# Fitting a helical minibinder to a Streptomyces protease inhibitor

How does a pair of helices grip a surface built mostly from strands and loops? This site on a probable subtilase-type protease inhibitor from Streptomyces mixes small nonpolar side chains with threonines, charged groups and exposed backbone. A binder has to cover the greasy parts without leaving polar atoms cut off from both water and a partner.

The target sequence is: MRPMARWAMSGALLTAAVAGPLSTPAHSAPAALYAPSALVLTTGHGERAVTTTPERAVTLNCAYITSGTHPDTRQACAELDRVNGDFGRLATLRGNDAGRPCTKEYRPVVVTIQGVWRGTRVNYEHTFANSCVKETQGASAFAF

The starting minibinder, 74 residues long, is: NMSPEEERRYQYKQVVDAIEILAELYDRVKRRLEEVQKSPKKDEKKIARLQKILEEILEHIKQLIRILEEIEQQ

Folding the sequences together gives this model.
């Protein structure tokens, strides 16, 4: 009689082909599959985006998990949700004297939002009269 | 009234569309970088900023590609 138990146990590694060792199920993010909200926001001194070299840029993801290089992604995403895709409302979202009075100097700052929001293309641009107006009246999404 | 397979295909298309939109943005920023690099007034700070913007857009696209791969494995 040959003892078959030892070599049979050595050959019993049946498994690797089916379940890859990649923890794929652990990385599935339902919100990212729901509808992407992946945006790039820019600011720069100039009158229009087409003629202005961006000076700063941030990324913003408002999907299942908020993320990106924006200084406050949670607040920025909440502001986008508040306006419900009506990005024109972002220009005066604060609407108030949020700080010091601004000069009337015309030194325009153009902001852009480009990408997708809830699966829909976004190509938004707004021009503030100066940086003070942007900081006091514009949404926090533009505070970068 | 979509079946589960139709819903998955629709989600796949939405992610592909997002990738295409960001790729268009990448190309626009790249063209601006090339314009700044050709200018007699080469501004090294503008060049670095535009290069960083391109890297950030590319990272966004890579994240969406990983999501696409996850959808394909469902």
């Amino acid at each position: 009689m040959r003892p078959m138990a030892r070599w049979a146990m050595s050959g019993a590694l049946l498994t690797a082909a089916v379940a890859g060792p990649l923890s794929t199920p652990a990385h599935s993010a339902p919100a990212a599959l729901y509808a992407p909200s992946a945006l790039v926001l820019t600011t720069g001194h100039g009158e229009r985006a087409v003629t202005t070299t961006p000076e700063r840029a941030v990324t913003l993801n408002c999907a299942y998990i908020t993320s990106g290089t924006h200084p406050d992604t949670r607040q920025a995403c909440a502001e986008l949700d508040r306006v419900n895709g009506d990005f024109g409302r972002l220009a005066t979202l604060r609407g108030n004297d949020a700080g010091r009075p601004c000069t009337k100097e015309y030194r325009p700052v153009v902001v852009t939002i480009q990408g997708v929001w809830r699966g829909t293309r976004v190509n938004y641009e707004h021009t503030f009269a100066n940086s003070c107006v942007k900081e006091t009246q514009g949404a926090s999404a533009f505070a970068f | 009234n979509m079946s589960p397979e139709e819903e998955r295909r629709y989600q796949y298309k939405q992610v592909v569309d997002a990738i295409e939109i960001l790729a268009e943005l990448y190309d626009r920023v790249k063209r601006r970088l090339e314009e700044v690099q050709k200018s007699p007034k080469k501004d090294e700070k503008k060049i670095a900023r535009l290069q960083k913007i391109l890297e950030e857009i590319l990272e966004h696209i890579k994240q969406l590609i990983r999501i696409l791969e996850e959808i394909e494995q469902q």

Every structure and every change in binding described here comes from computation, not measurement. Each mutant is compared with the parent sequence, the best design up to that point.

## L25S/E56N/Q73M

Q: Binder L25, on helix 1, rests against target V40 and Q114. On helix 2, E56 grazes target A57 to T59 and T69, and Q73 grazes target T24. What does replacing all three do?

A: It is predicted to be very damaging, and no binding geometry emerges with confidence. Losing the leucine's nonpolar bulk is a plausible cause, but the substitutions cannot be separated.

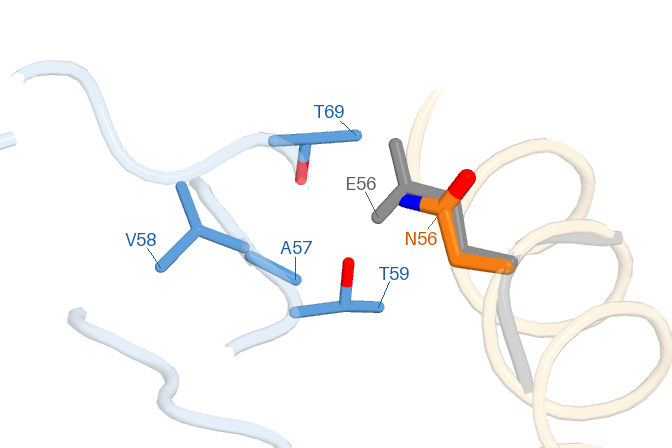
E56N, overlaid on the parent's pose, with the old side chain gray, the new one orange and target A57, V58, T59 and T69 blue. Each close-up shows one of several predicted models, with close polar atoms joined by dashes; the discussion ignores those that don't recur across predictions.

## Q11Y

Q: Q11, on helix 1, lies against target L33 and hydrogen-bonds to its backbone. How does tyrosine fare?

A: It ranks lower. The binder shifts, and Y11 covers target L33 through P36 without the hydrogen bond. The bulky ring may fit this loop awkwardly.

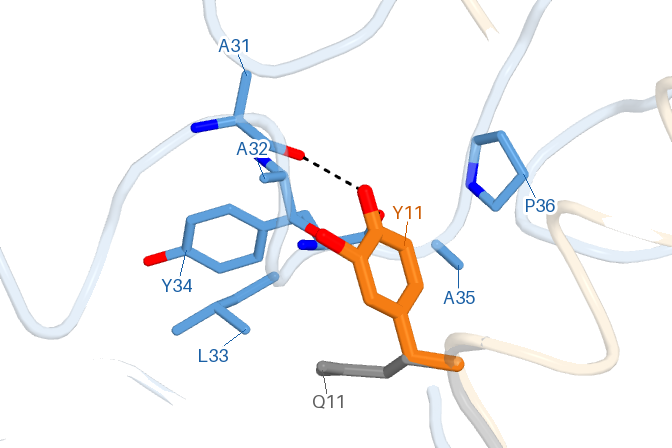
Q11Y beside target A31 to P36, with the parent overlaid on the new pose.

## L25I

Q: L25 contacts target V40 and Q114. What if its branch point moves closer to the backbone?

A: Isoleucine is predicted to improve binding, and L25I enters the parent sequence. I25 stays against target Q114, while binder E56 reaches target T69 and binder H60 loses a hydrogen bond to the backbone of target L39. The new shape may seat the helices better.

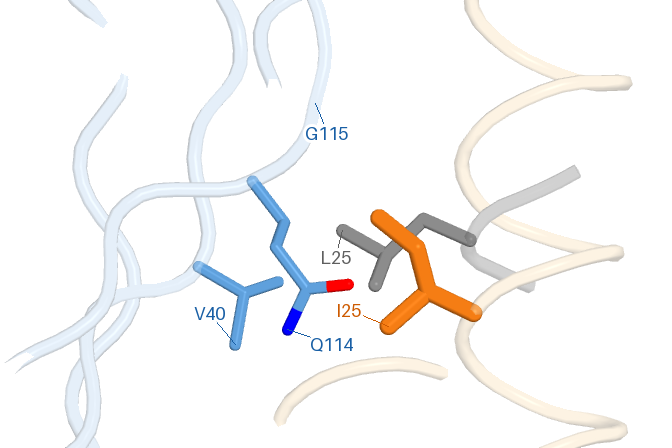
L25I with target V40, Q114 and G115.

## I25T/R32K/E72Q

Q: On helix 1, I25 touches target Q114 and R32 hydrogen-bonds to target T53. E72, on helix 2, has no lasting contact. What happens when all three change?

A: The mutant ranks far lower, although T25 hydrogen-bonds to target Q114 and K32 to the backbone of target V50. As with serine, a small polar residue at 25 is a suspect, though not an isolated one.

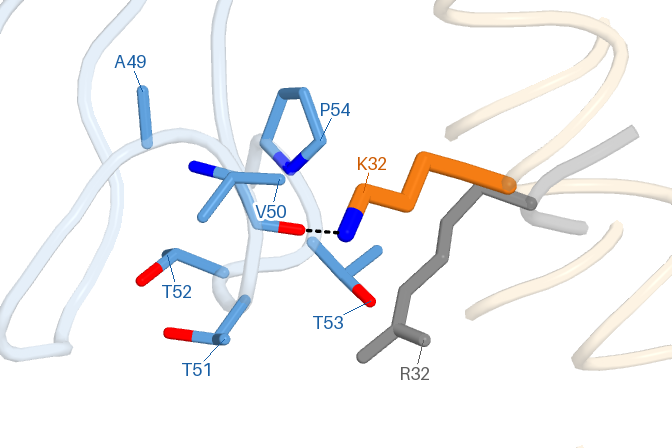
R32K with target A49 to P54.

## R49H

Q: R49, on helix 2, lies against target E55. What does histidine do here?

A: It is computed to be highly unfavorable. H49 contacts target E55 and R56 and hydrogen-bonds to the backbone of both, in a shifted pose. These contacts do not explain the loss.

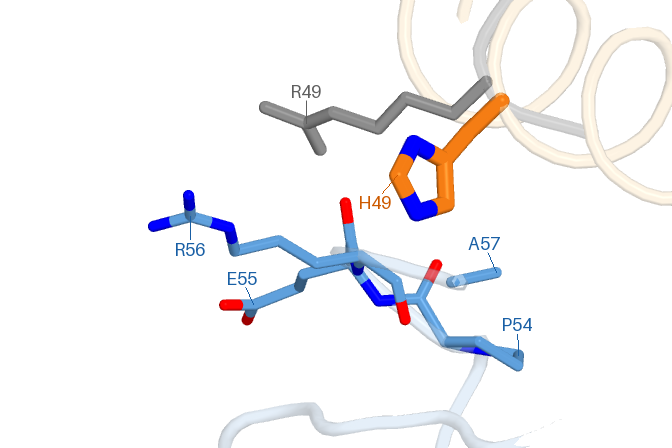
R49H with target P54, E55, R56 and A57.

## R9K

Q: R9, on helix 1, makes no consistent target contact. Does a switch to lysine matter?

A: The substitution is predicted to be tolerated, but is not kept. K9 preserves the charge and also stays off the target, which probably explains the tie.

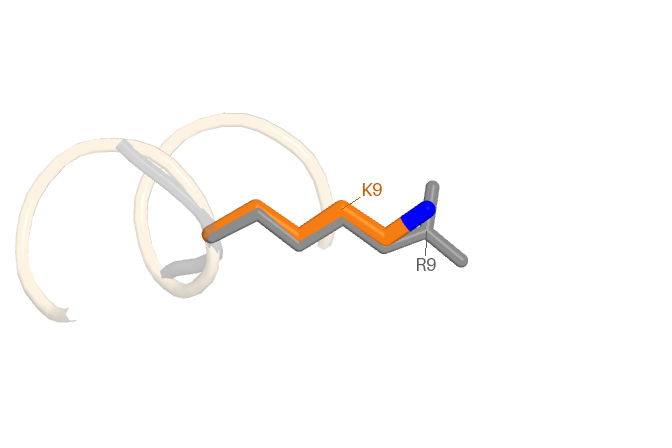
R9K, with the parent overlaid on the new pose and no target residue close enough to draw.

## Q14K

Q: Q14, on helix 1, sits against target A35 and P36. What comes of a longer, positively charged side chain?

A: Lysine is predicted to be advantageous, and Q14K joins the parent sequence. K14 still touches target P36 and adds a hydrogen bond to the backbone of target G119. Bridging the two loops may supply the gain.

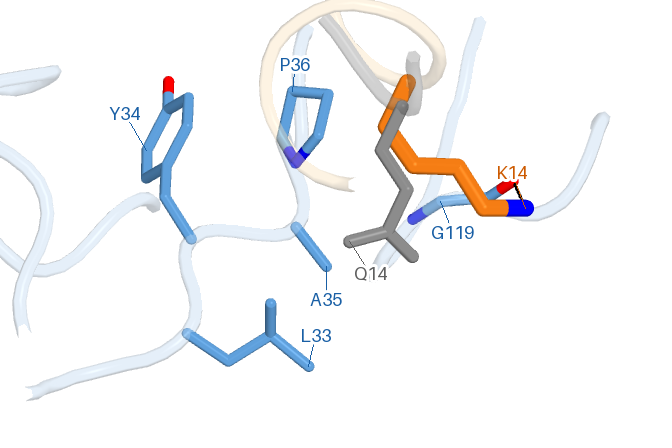
Q14K with target L33 to P36 and G119.

## I67E

Q: I67, late in helix 2, leans on target Y34. How does a carboxylate compare?

A: It ranks about level, and I67 stays. E67 only brushes target Y34 and N61, while binder Q11 gains a hydrogen bond to that tyrosine's backbone, perhaps offsetting the lost packing.

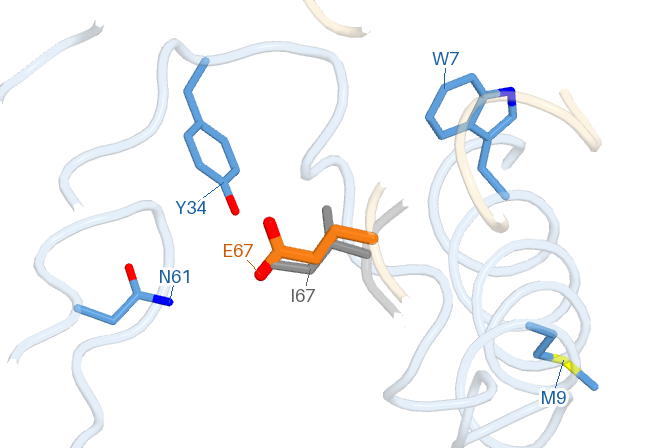
I67E with target W7, M9, Y34 and N61.

## E7R/R32E/L50I

Q: E7, on helix 1, skims target A32 and L33. Binder R32 hydrogen-bonds to target T53 and the backbone of V50 and T52, and L50, on helix 2, presses on the same T53. What follows from two charge reversals and a reshaped leucine?

A: The combination is predicted to impair binding severely. R7 meets target L33, E32 touches target T53 without the hydrogen bonds, and I50 loses steady contact. A looser hold around T53 is a likely cause.

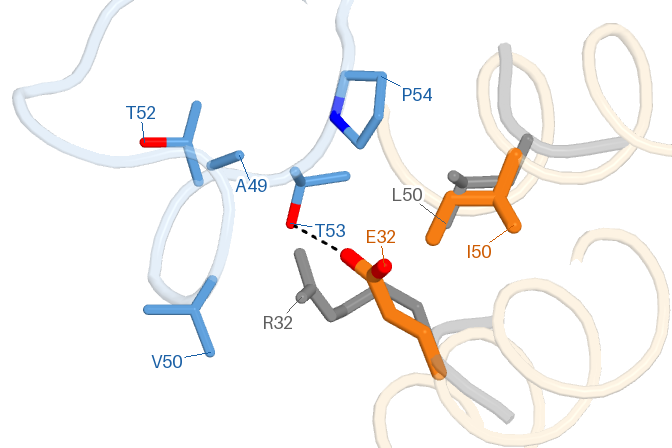
R32E and L50I with target A49, V50, T52, T53 and P54.

## Q74W

Q: Q74, the binder's last residue, has no stable partner on the target. What does tryptophan bring?

A: The result is computed to be unfavorable. W74 merely grazes target H27 and the pose moves, so the contacts offer no clear reason.

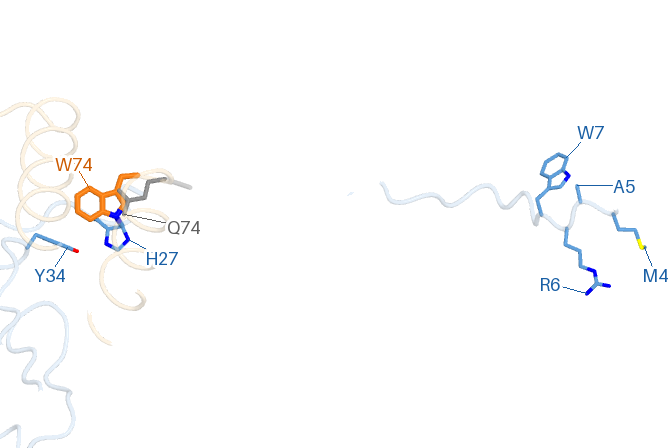
Q74W with target M4 to W7, H27 and Y34.

## E7L/Q11R/E56V

Q: Binder E7 skims target A32 and L33, binder Q11 now rests on target Y34, and binder E56 on target T69. What is the effect of removing two acids and adding an arginine?

A: Predicted binding hardly changes, and the parent sequence stands. L7 takes over contact with target Y34, R11 only brushes target Y34 and Y64, and V56 meets target V58. These trades may cancel.

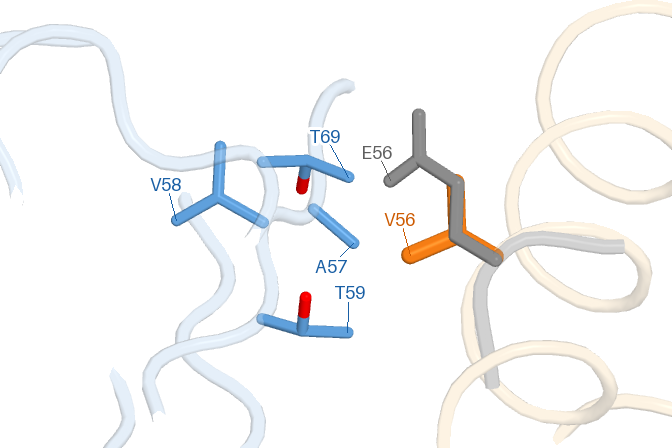
E56V with target A57, V58, T59 and T69.

## E56V

Q: E56 touches target T69. What does valine do by itself?

A: It is predicted to be tolerated, without displacing the parent sequence. V56 again settles on target V58, apparently an even exchange.

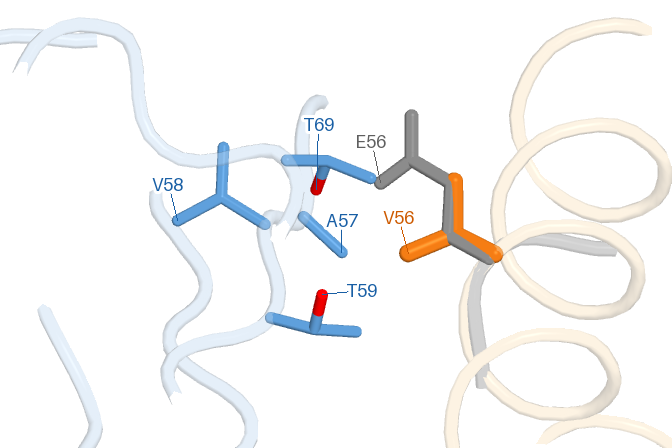
E56V near target A57 to T59 and T69, with the parent overlaid on the new pose.

## L50S

Q: L50 presses against target T53. How does a small hydroxyl side chain compare?

A: Serine ranks far lower. S50 makes no steady contact, and binder H60 comes away from target L39. Leucine probably supplies nonpolar reach that positions helix 2, and serine also favors helices less.

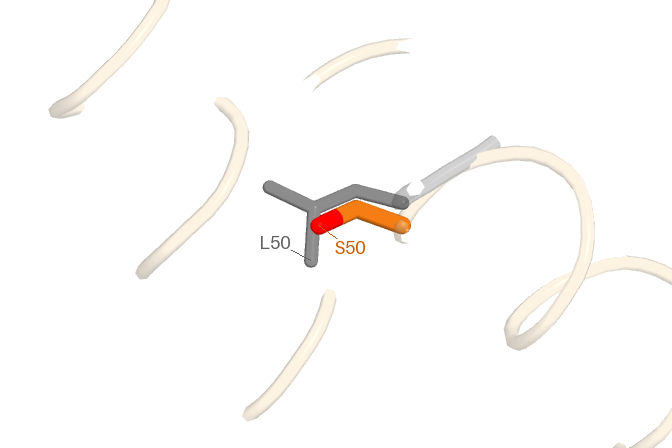
L50S, with the parent overlaid on the new pose and no target residue within drawing range.

## K46L

Q: K46, a turn earlier on helix 2, also lies on target T53. What if it becomes leucine?

A: This is predicted to impair binding. L46 keeps the contact, but binder L50, H60 and L64 lose theirs with target T53, L39 and A38, respectively. The branched side chain may nudge the whole helix out of place.

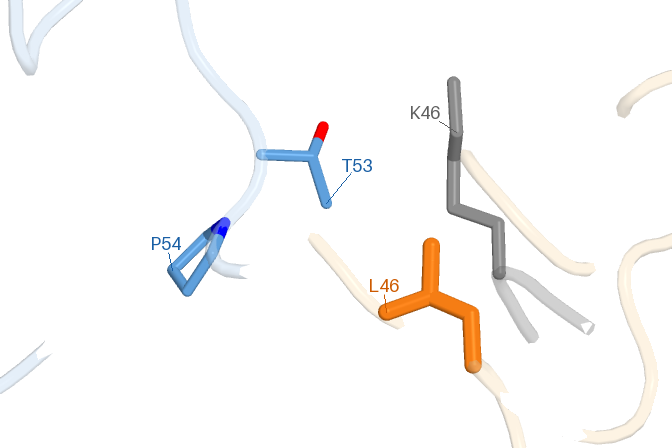
K46L with target T53 and P54.

## E7L/L22A/E56V

Q: L22, on helix 1, lightly touches target A38, V40 and G115. Binder E7 skims target A32 and L33, and binder E56 meets target T69. How do these substitutions combine?

A: They are computed to be highly favorable, and all three enter the parent sequence. L7 has no steady contact, A22 grazes target V40, and V56 sits on target V58. Helix 1 resettles: Y10 reaches target A35, K14 lies against target G119, and D17 meets target R121, which loses its salt bridge to binder E24.

E56V was neutral alone and with E7L/Q11R, so the smaller residue at 22 may be what allows a better fit. L22A is not tested alone, however, and may need its companions.

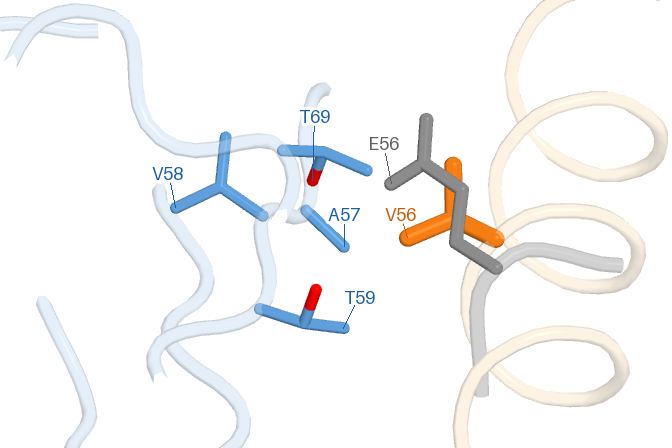
E56V with target A57, V58, T59 and T69.

## Y10H

Q: Y10, on helix 1, now rests on target A35. Does a smaller, more polar ring make a difference?

A: The mutant ranks about the same, and Y10 stays. H10 has no lasting contact, suggesting that this one contributes little.

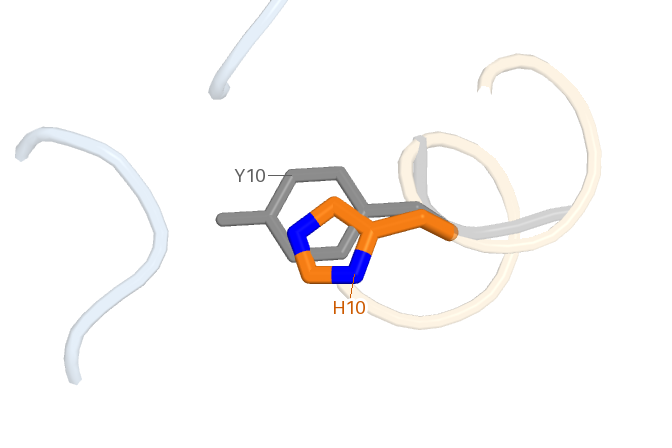
Y10H, with the parent overlaid on the new pose and no target residue near enough to show.

## Q11K/K13E/R49N

Q: Q11 brushes target Y34, P36 and Y64, its helix neighbor K13 has no steady contact, and binder R49 lies on target E55. What does rearranging the charges do?

A: The set is predicted to be tolerated and is not adopted. K11 rests on target Y34, E13 stays free, and N49 keeps the contact with target E55. A positive charge at 49 seems dispensable here.

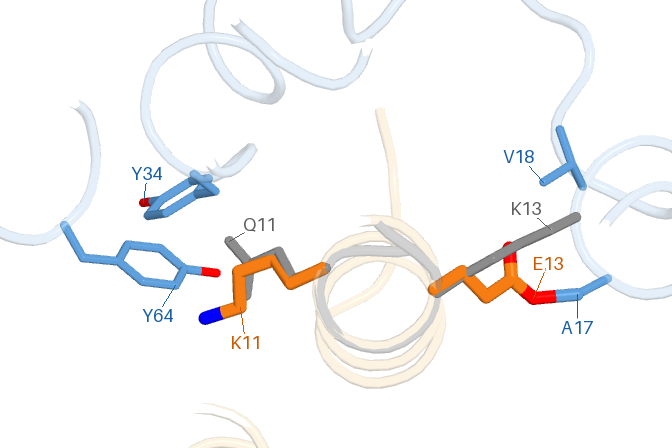
Q11K and K13E with target A17, V18, Y34 and Y64, the parent overlaid on the new pose.

## K14S

Q: K14 touches target P36 and G119 and hydrogen-bonds to the glycine's backbone. What happens when it is shortened?

A: The change is computed to be neutral, and K14 remains. S14 touches only target P36, so the bridge to G119 appears unnecessary in this parent sequence, whatever it offered earlier.

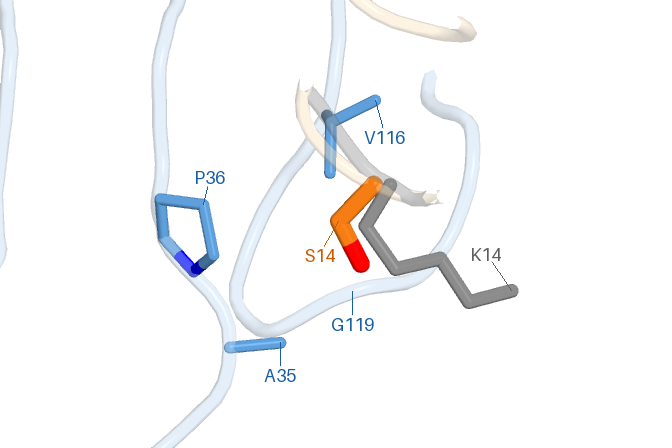
K14S with target A35, P36, V116 and G119, the parent overlaid on the new pose.

## Q11R/R32A/R49N

Q: Q11 grazes target Y34, P36 and Y64, binder R32 hydrogen-bonds to target T53, and binder R49 touches target E55. How does this trio fare?

A: It ranks level with the parent sequence and is not kept. R11 lies on target Y34 and N49 on target E55, while binder A32 loses contact. The hydrogen bond from R32 seems expendable, unless the other substitutions compensate.

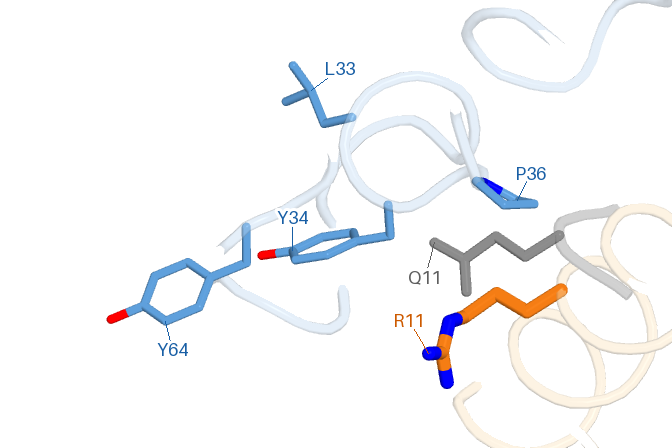
Q11R with target L33, Y34, P36 and Y64.

## E7L/Q14K/L22A/L25I/E56V: what this target wants

The best design carries these five substitutions, ranks far higher than the start and has a confidently predicted interface.

Its sequence is: NMSPEELRRYQYKKVVDAIEIAAEIYDRVKRRLEEVQKSPKKDEKKIARLQKILEVILEHIKQLIRILEEIEQQ

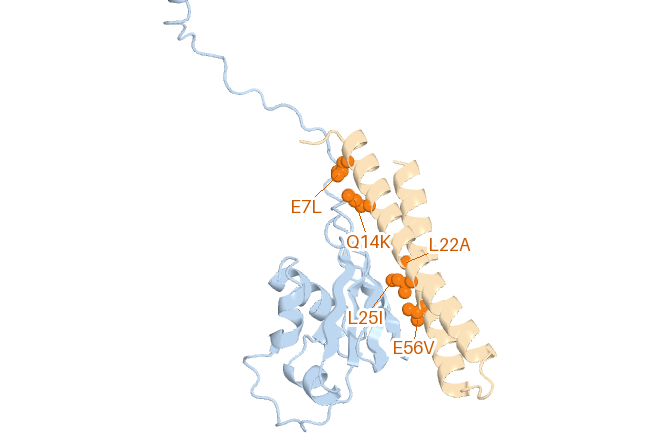
The final complex, with the target pale blue, the binder pale orange and the side chains that differ from the start as orange spheres.

The predictions favor a largely nonpolar face spanning both helices. On helix 1, A18, I21 and I25 cover target V40 and Q114 to V116, flanked by salt bridges from binder D17 and E20 to target R121. Isoleucine is preferred to leucine at 25, and alanine at 22 is favored together with L7 and V56. Lysine outranks glutamine at 14, though serine matches it in the final background.

On helix 2, the models favor leucine at 50 and lysine at 46, both against target T53. Binder I53, V56, H60 and L64 continue the interface across target P54 to T59, A38 and V40. Binder positions 9, 10, 56 and 67 each tolerate the single substitution tried.

The predictions disfavor serine at 50, histidine at 49, leucine at 46 and large aromatics at 11 or 74. Small polar residues at 25 also look risky, though they appear only in combinations. An added hydrogen bond is no guarantee of better predicted binding; how the two helices sit as a whole seems to matter more.